# Pairing with an exposed strand on a TIM barrel protein

An exposed beta strand poses a particular chemical problem: its backbone offers hydrogen bonds in a fixed geometry, and a partner must meet them while accommodating the greasy and charged side chains nearby. Here the strand belongs to a TIM barrel protein from Aerococcus urinaeequi, and the partner is a 94-residue minibinder.

The target, possibly one domain of the protein: MIGSCSVTFRDDSVDYIIDLAKEAGIQAIEWSSDNHLPKNDIAQAENVAQLMQEAGLTTSSYGTYYKLGSFDDFEPFIQIAQIVDASIIRVWAGEEGSADVDGEYREDIIEDANRIGKMASEANLSIALEYHMDTLTDTPASAQQLTQEITAPNAYL

The starting binder: MSKEERQERRDRLVKRLAKILEVPEIKEIYEKLGIRGVKISLFEKDDPNEPARGYVFLQPSPYPSMSPITLRPNGALIILDIDKNLNYKILEVR

Co-folded model of the target and the binder:
């Protein structure tokens, strides 16, 4: 059984979290870009990857705060995910709730998702959309519609 | 937080997480649905004598949903309280 724990550990060190997971029988950990795996810190990613490998644990996903529609540089996130051997990069479907946007905003989200989906696919990675308020995935209906509109085959909920 | 307080918190979290993985209600759903992925989010209260709240996401796919807001069509969300003595109470199954 593969388990992942993410939210309760924001202020704890990588070593502490890994030791806790091992003792609890957890086999996988999601690491976050705004805590333990900053996108611009290759040395930290290599350290986490080594500690995870030594512990016999898997990085289940790389949680990021990349906002679809930003069209920002996505390669740094891909690089970190590859170093820690995460197959999934989690991103945000914008910064506004589905009831508060127009079609042009929604089209930008879809276009950026297809863009980074292609980049991720070339690296054998998948994109996961975060369910959250103030995003296009804030309701089940909007989230399902968005996944139908995105054409990248490696983008999931 | 002191070194001793950090160690005590760690011990509580380890015991609760290990217990959650063995909760019969969760294991039954896991086995029945052929679940491949489990995500556990555990939230402690300020008072350590109060039960912690656990969110257990069970997914039939290796691509887990991260949202606590909605139930996935082919998975389950179990919400429970678990106290410091490892007694638990299932609050909701979605």
């Amino acid at each position: 059984m593969i388990g992942s724990c993410s939210v309760t550990f924001r202020d704890d060190s990588v070593d502490y979290i890994i030791d806790l997971a091992k003792e609890a029988g957890i086999q996988a950990i999601e690491w976050s870009s705004d805590n333990h795996l900053p996108k611009n810190d290759i040395a930290q990613a290599e350290n986490v990857a080594q500690l995870m490998q030594e512990a016999g644990l898997t990085t289940s996903s790389y949680g990021t705060y990349y906002k679809l529609g930003s069209f920002d540089d996505f390669e740094p996130f891909i690089q970190i995910a590859q170093i820690v051997d995460a197959s999934i990069i989690r991103v945000w479907a914008g910064e506004e709730g589905s009831a508060d946007v127009d079609g042009e905003y929604r089209e930008d989200i879809i276009e950026d998702a297809n863009r980074i989906g292609k980049m991720a696919s070339e690296a054998n990675l998948s994109i996961a959309l975060e369910y959250h308020m103030d995003t296009l995935t804030d309701t089940p209906a909007s989230a399902q519609q968005l996944t139908q509109e995105i054409t990248a085959p490696n983008a999931y909920l | 937080m002191s070194k001793e307080e950090r160690q005590e918190r760690r011990d509580r979290l380890v015991k609760r997480l290990a217990k959650i993985l063995e909760v019969p209600e969760i294991k039954e759903i896991y086995e029945k649905l052929g679940i491949r992925g489990v995500k556990i989010s555990l939230f402690e209260k300020d008072d350590p004598n109060e039960p912690a709240r656990g969110y257990v996401f069970l997914q039939p796919s290796p691509y887990p949903s991260m949202s606590p807001i909605t139930l996935r069509p082919n998975g389950a969300l179990i919400i429970l309280d678990i106290d410091k003595n490892l007694n638990y109470k299932i609050l909701e199954v979605r």

All structures and outcomes here are computed predictions, so real binding may differ. Each mutant is built on the running best, initially the starting binder, and compared with it. Replaced residues belong to the binder, and the residues they touch belong to the target.

## Valine in place of Arg10, lysine of Ile35, serine of Val38

Arg10 touches target Tyr16 and Glu23, Val38 pairs with the target strand, and Ile35 has no steady partner. The result is a predicted loss, and the binder cannot be placed reliably. Disturbing its helix and strand together may be responsible.

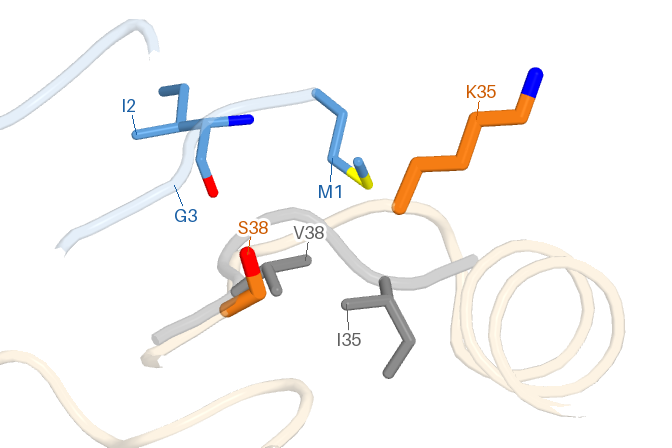
Serine in place of Val38 and lysine of Ile35, overlaid on the earlier pose, with old side chains gray, new ones orange, and target Met1, Ile2 and Gly3 blue. Each close-up shows one of several predicted models, with close polar atoms joined by dashes; a bond that most other predictions lack is treated as absent in the text.

## Isoleucine in place of Leu17, lysine of Gly37, asparagine of Tyr63

Leu17 rests against target Cys5, Ala24 and Ile26, while Gly37 and Tyr63 only graze the surface. A predicted loss follows. No dependable arrangement emerges, leaving the cause unclear.

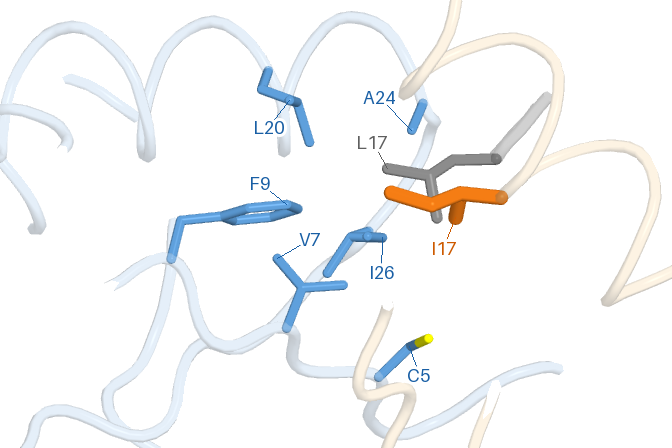
Isoleucine in place of Leu17, near target Cys5, Ala24 and Ile26.

## Lysine in place of Val38, aspartate of Ile69, proline of Arg72

Val38 makes backbone hydrogen bonds with target Ile2 and Ser4; the two loop residues have no lasting contacts. This mutant brings a predicted gain and becomes the running best.

The binder shifts, with Lys38 bonding to the backbone of target Met1 and Gly3. Pro72 meets target Tyr131, and Asp69 brushes Met133. The new strand alignment and added loop contacts may both help, though no replacement is tested alone.

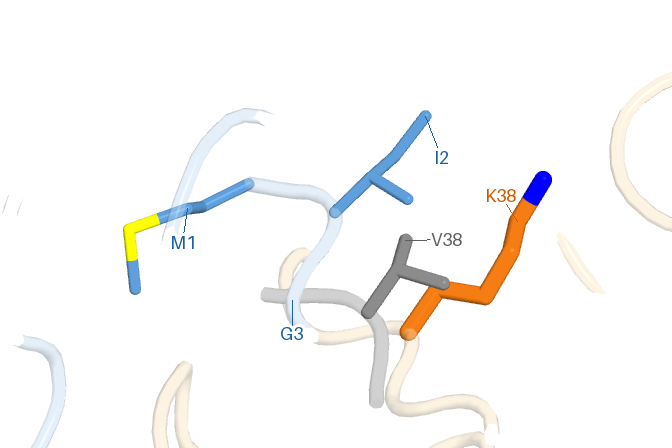
Lysine in place of Val38, beside target Met1, Ile2 and Gly3.

## Alanine in place of Ile40, leucine of Ser65, lysine of Leu71

Ile40 hydrogen-bonds to target Gly3 and Ser4, while Ser65 and, faintly, Leu71 touch Tyr131. Together the replacements give a predicted loss. The binder moves, and those bonds and loop contacts fade, perhaps partly because alanine favors strands less than isoleucine does.

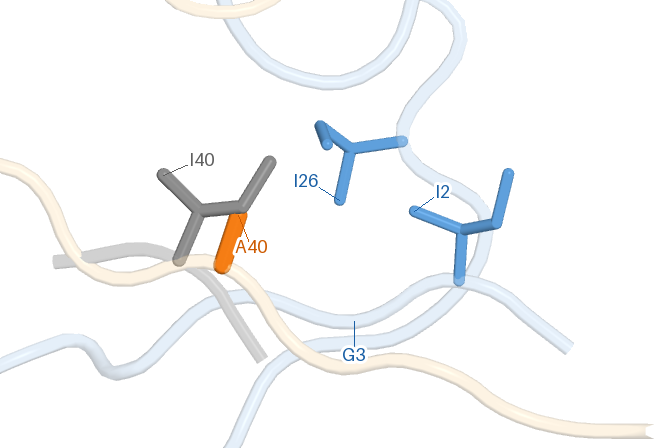
Alanine in place of Ile40, near target Ile2, Gly3 and Ile26.

## Tyrosine in place of Lys38, phenylalanine of Lys39, tryptophan of Ser41

Lys38 pairs with the target strand. Lys39 forms a salt bridge with target Glu30 but sits near the positive Arg90, and Ser41 skims Cys5 and Thr8. The predicted gain is large, and all three replacements carry forward.

Tyr38 preserves the pairing, Phe39 covers target Gly3, Ser4 and Ser60, and Trp41 lies against Cys5 and Thr8. Such small target residues plausibly leave room for broad aromatic rings. Removing the repulsion from Arg90 may also offset the lost salt bridge.

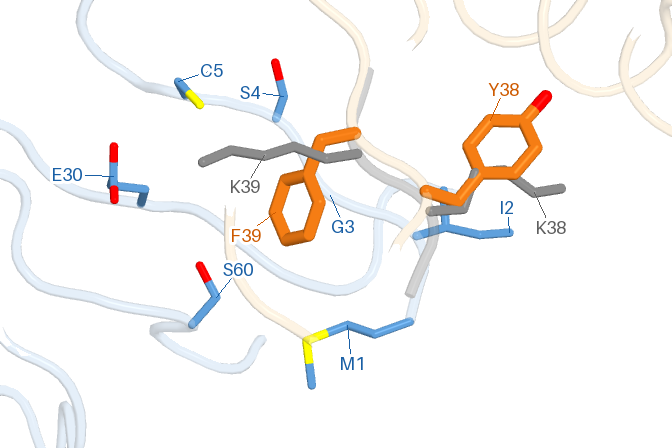
Phenylalanine in place of Lys39 and tyrosine of Lys38, with target Met1 through Cys5, Glu30 and Ser60.

## Leucine in place of Trp41, proline of Tyr63, glycine of Pro64

Trp41 covers target Cys5 and Thr8, Tyr63 nestles among Ser60, Ile88, Ala128 and Leu157, and Pro64 meets Cys5, Glu30 and Arg90. This is a predicted loss. Leu41 keeps both partners, but Pro63 turns to Cys5 and Gly64 hardly engages, suggesting a looser loop.

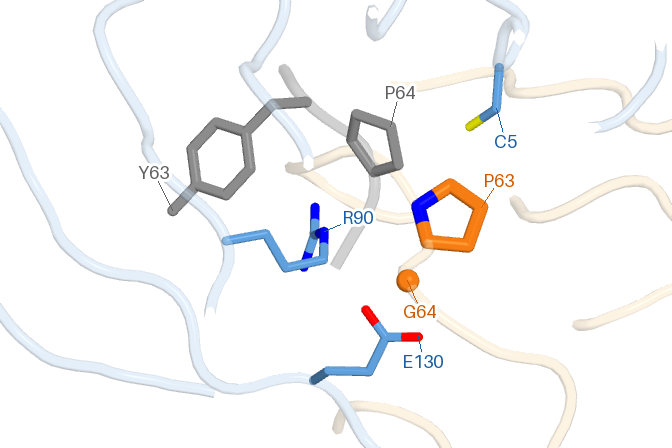
Proline in place of Tyr63 and glycine of Pro64, overlaid near target Cys5, Arg90 and Glu130.

## Lysine in place of Arg9, tyrosine of Phe43, glutamate of Ser65

Arg9 bonds to target Asp12 and Tyr16, Phe43 touches Thr8, and Ser65 pairs backbones with Tyr131. A large predicted loss results. All three positions disengage as the binder shifts, and its Arg6 leaves target Tyr16, so the damage appears widespread.

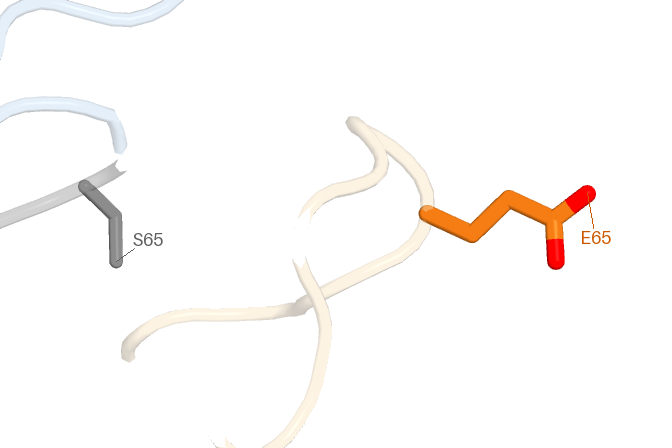
Glutamate in place of Ser65, overlaid on the new pose, with no target residue close enough to draw.

## Serine in place of Tyr63, alanine of Pro64, serine of Thr70

Tyr63 sits by target Ile88, Pro64 by Cys5 and Glu30, and Thr70 by Tyr131, His132, Met133 and Asp138. The mutant shows a predicted loss. Each smaller residue keeps only some partners, and binder Ser65 loses its bond to Tyr131. Reduced loop packing or rigidity could explain it.

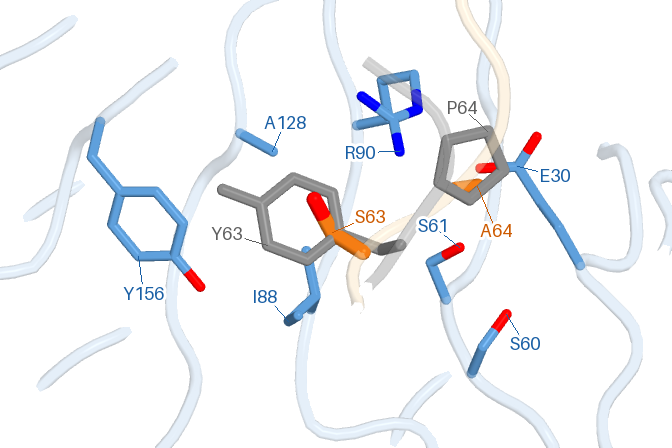
Serine in place of Tyr63 and alanine of Pro64, near target Glu30, Ile88 and Arg90.

## Leucine in place of Tyr38, alanine of Phe43, valine of Ser65

Tyr38 lies along target Met1 through Gly3, Phe43 touches Thr8, and Ser65 bonds to Tyr131. The prediction is a loss. Leu38 preserves the strand contacts, so likelier causes are Ala43 leaving Thr8 and Val65 trading a backbone bond for simple packing.

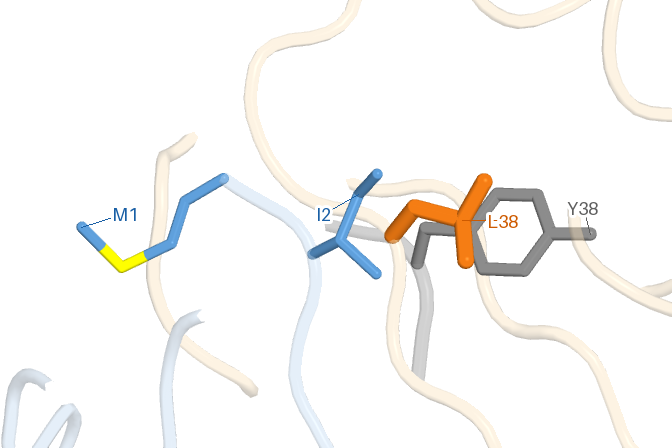
Leucine in place of Tyr38, beside target Met1 and Ile2.

## Valine in place of Arg10, leucine of Trp41, glycine of Pro64

Arg10 rests on target Tyr16 and forms salt bridges with Asp19 and Glu23; Trp41 and Pro64 both touch Cys5. Here the predicted loss is large, with no reliable placement. Valine cannot pair with those acids, which may compound a smaller strand residue and a more flexible loop.

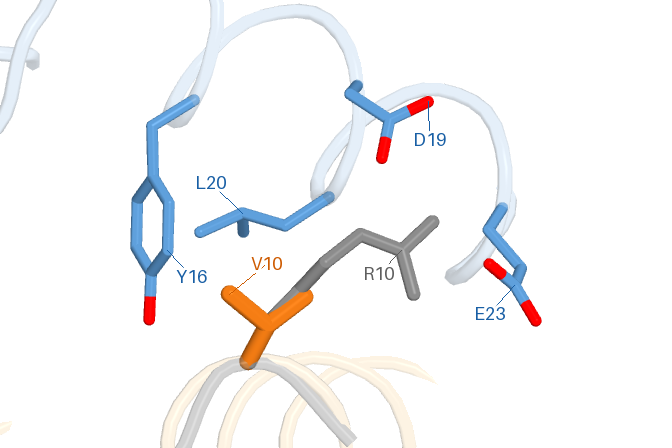
Valine in place of Arg10, overlaid on the earlier pose near target Tyr16, Asp19 and Glu23.

## Arginine in place of Trp41, proline of Tyr63, tyrosine of Asp69

Trp41 covers target Cys5 and Thr8, Tyr63 reaches Ile88 and its neighbors, and Asp69 touches Met133. These replacements produce a large predicted loss. Arg41 and Tyr69 make only glancing contacts, and Pro63 retains just Ile88. Thinner packing across strand and loop is the likely cost.

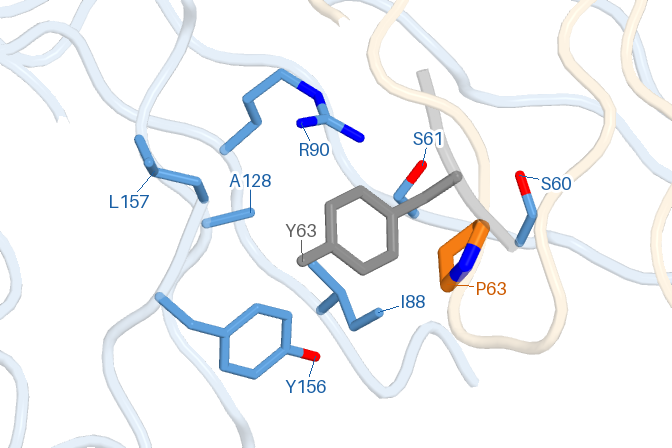
Proline in place of Tyr63, near target Ser60, Ile88, Ala128 and Leu157.

## Histidine in place of Arg6, isoleucine of Phe39, glycine of Leu42

Arg6 engages target Tyr16, Phe39 spans Gly3, Ser4 and Ser60, and Leu42 grazes Thr8 and Phe9. The outcome is a large predicted loss. All three new residues scarcely reach the target. Isoleucine may substitute poorly for a flat ring, and glycine may destabilize the binder's strand.

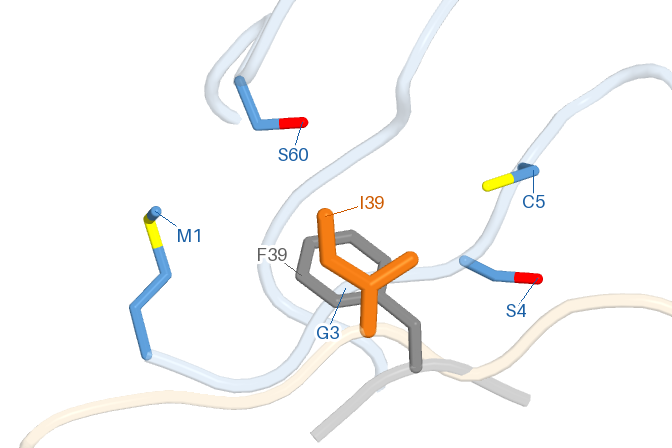
Isoleucine in place of Phe39, near target Gly3, Ser4, Cys5 and Ser60.

## Phenylalanine in place of Pro62, serine of Tyr63, alanine of Met66

Pro62 brushes target Met1 and Ser60, Met66 brushes Tyr131, and Tyr63 occupies the patch around Ile88. The prediction is essentially unchanged, and the running best stays. Phe62 now meets target Met1, Ser63 hydrogen-bonds to Arg90, and Ala66 touches His132, possibly compensating for the missing tyrosine.

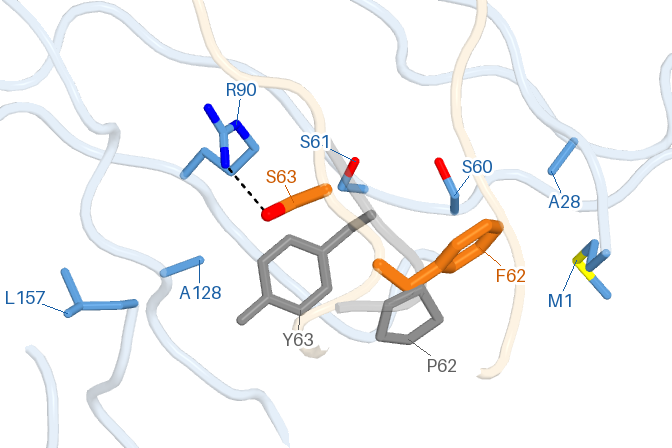
Serine in place of Tyr63 and phenylalanine of Pro62, near target Met1, Ser60 and Arg90.

## Valine in place of Leu13, lysine of Leu21, histidine of Phe39

Leu13 touches target Phe9, Leu21 meets Ile2 and Gly25, and Phe39 covers Gly3, Ser4 and Ser60. This combination yields a predicted loss. His39 hydrogen-bonds to Ser60, and Lys21 to Ala24 and Gly25, while binder Tyr63 and Ser65 lose bonds. These mixed contacts offer no clear explanation.

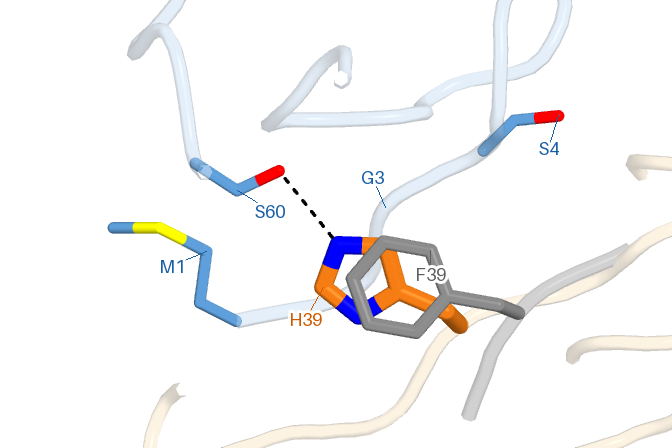
Histidine in place of Phe39, beside target Gly3, Ser4 and Ser60.

## Glutamate in place of Arg36, serine of Tyr63, serine of Thr70

Arg36 pairs backbones with target Met1, Tyr63 lies by Ile88, and Thr70 meets the loop around Tyr131. Predicted binding holds about level, and nothing carries forward.

Glu36 keeps the backbone bond, while both serines shed contacts. The same serines accompany a predicted loss when alanine replaces Pro64, which points toward that proline, unless Glu36 compensates here.

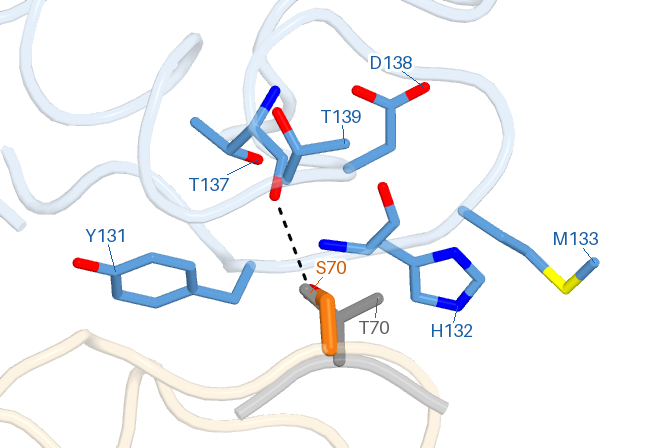
Serine in place of Thr70, near target Tyr131, His132, Met133 and Asp138.

## Valine in place of Leu42, asparagine of Pro64, valine of Leu71

Both leucines only skim the target, whereas Pro64 contacts Cys5, Glu30 and Arg90. A loss is predicted. Asn64 keeps the Arg90 bond and reaches target Leu157, but the binder shifts and its Arg6 leaves Tyr16. Proline may help hold the loop in a favorable shape.

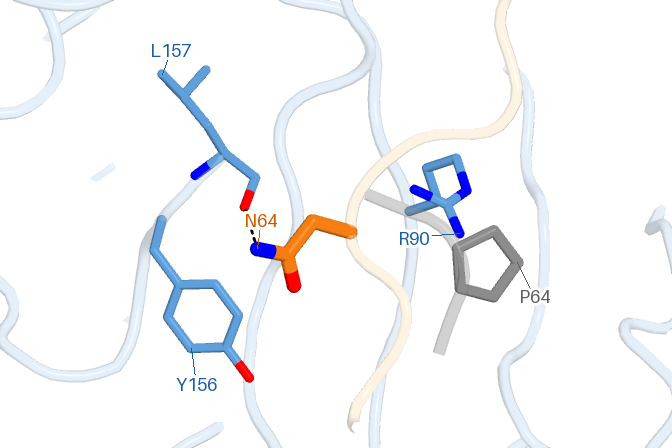
Asparagine in place of Pro64, overlaid near target Arg90, Tyr156 and Leu157.

## What this target wants from a binder

The best design overall carries Tyr38, Phe39, Trp41, Asp69 and Pro72, with a confidently modelled interface and a large predicted gain over the start.

Its sequence: MSKEERQERRDRLVKRLAKILEVPEIKEIYEKLGIRGYFIWLFEKDDPNEPARGYVFLQPSPYPSMSPDTLPPNGALIILDIDKNLNYKILEVR

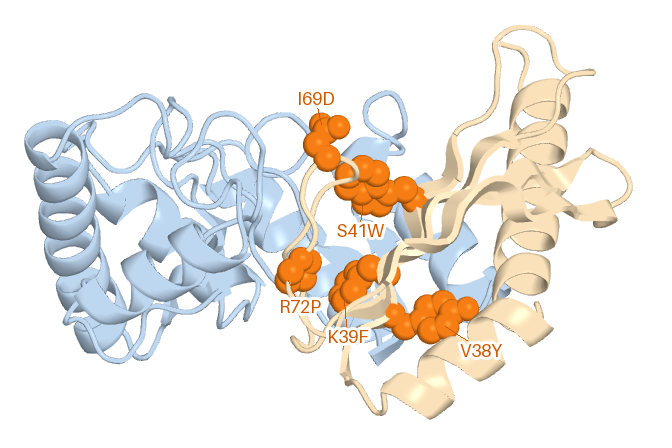
The final complex, with the target pale blue, the binder pale orange and side chains that differ from the start as orange spheres.

The predictions favor a binder strand that pairs with the target's first residues through positions 36, 38 and 40, with aromatic rings at 39 and 41 covering small target side chains. On the binder's helix, they favor arginines at 6, 9 and 10 facing target Tyr16 and nearby acids, followed by hydrophobic residues at 13, 14, 17 and 21.

In the binder's loop, they favor Pro64 and Ser65, with Asp69, Thr70 and Pro72 meeting the target around Tyr131 and Met133. Binder Tyr63, despite its extensive contacts, can give way to serine in some combinations.

Because replacements come in groups, these individual preferences remain inferences. The predictions argue against removing the binder's rings at 39 and 41, giving up its helix arginines, or replacing Pro64 or Ser65.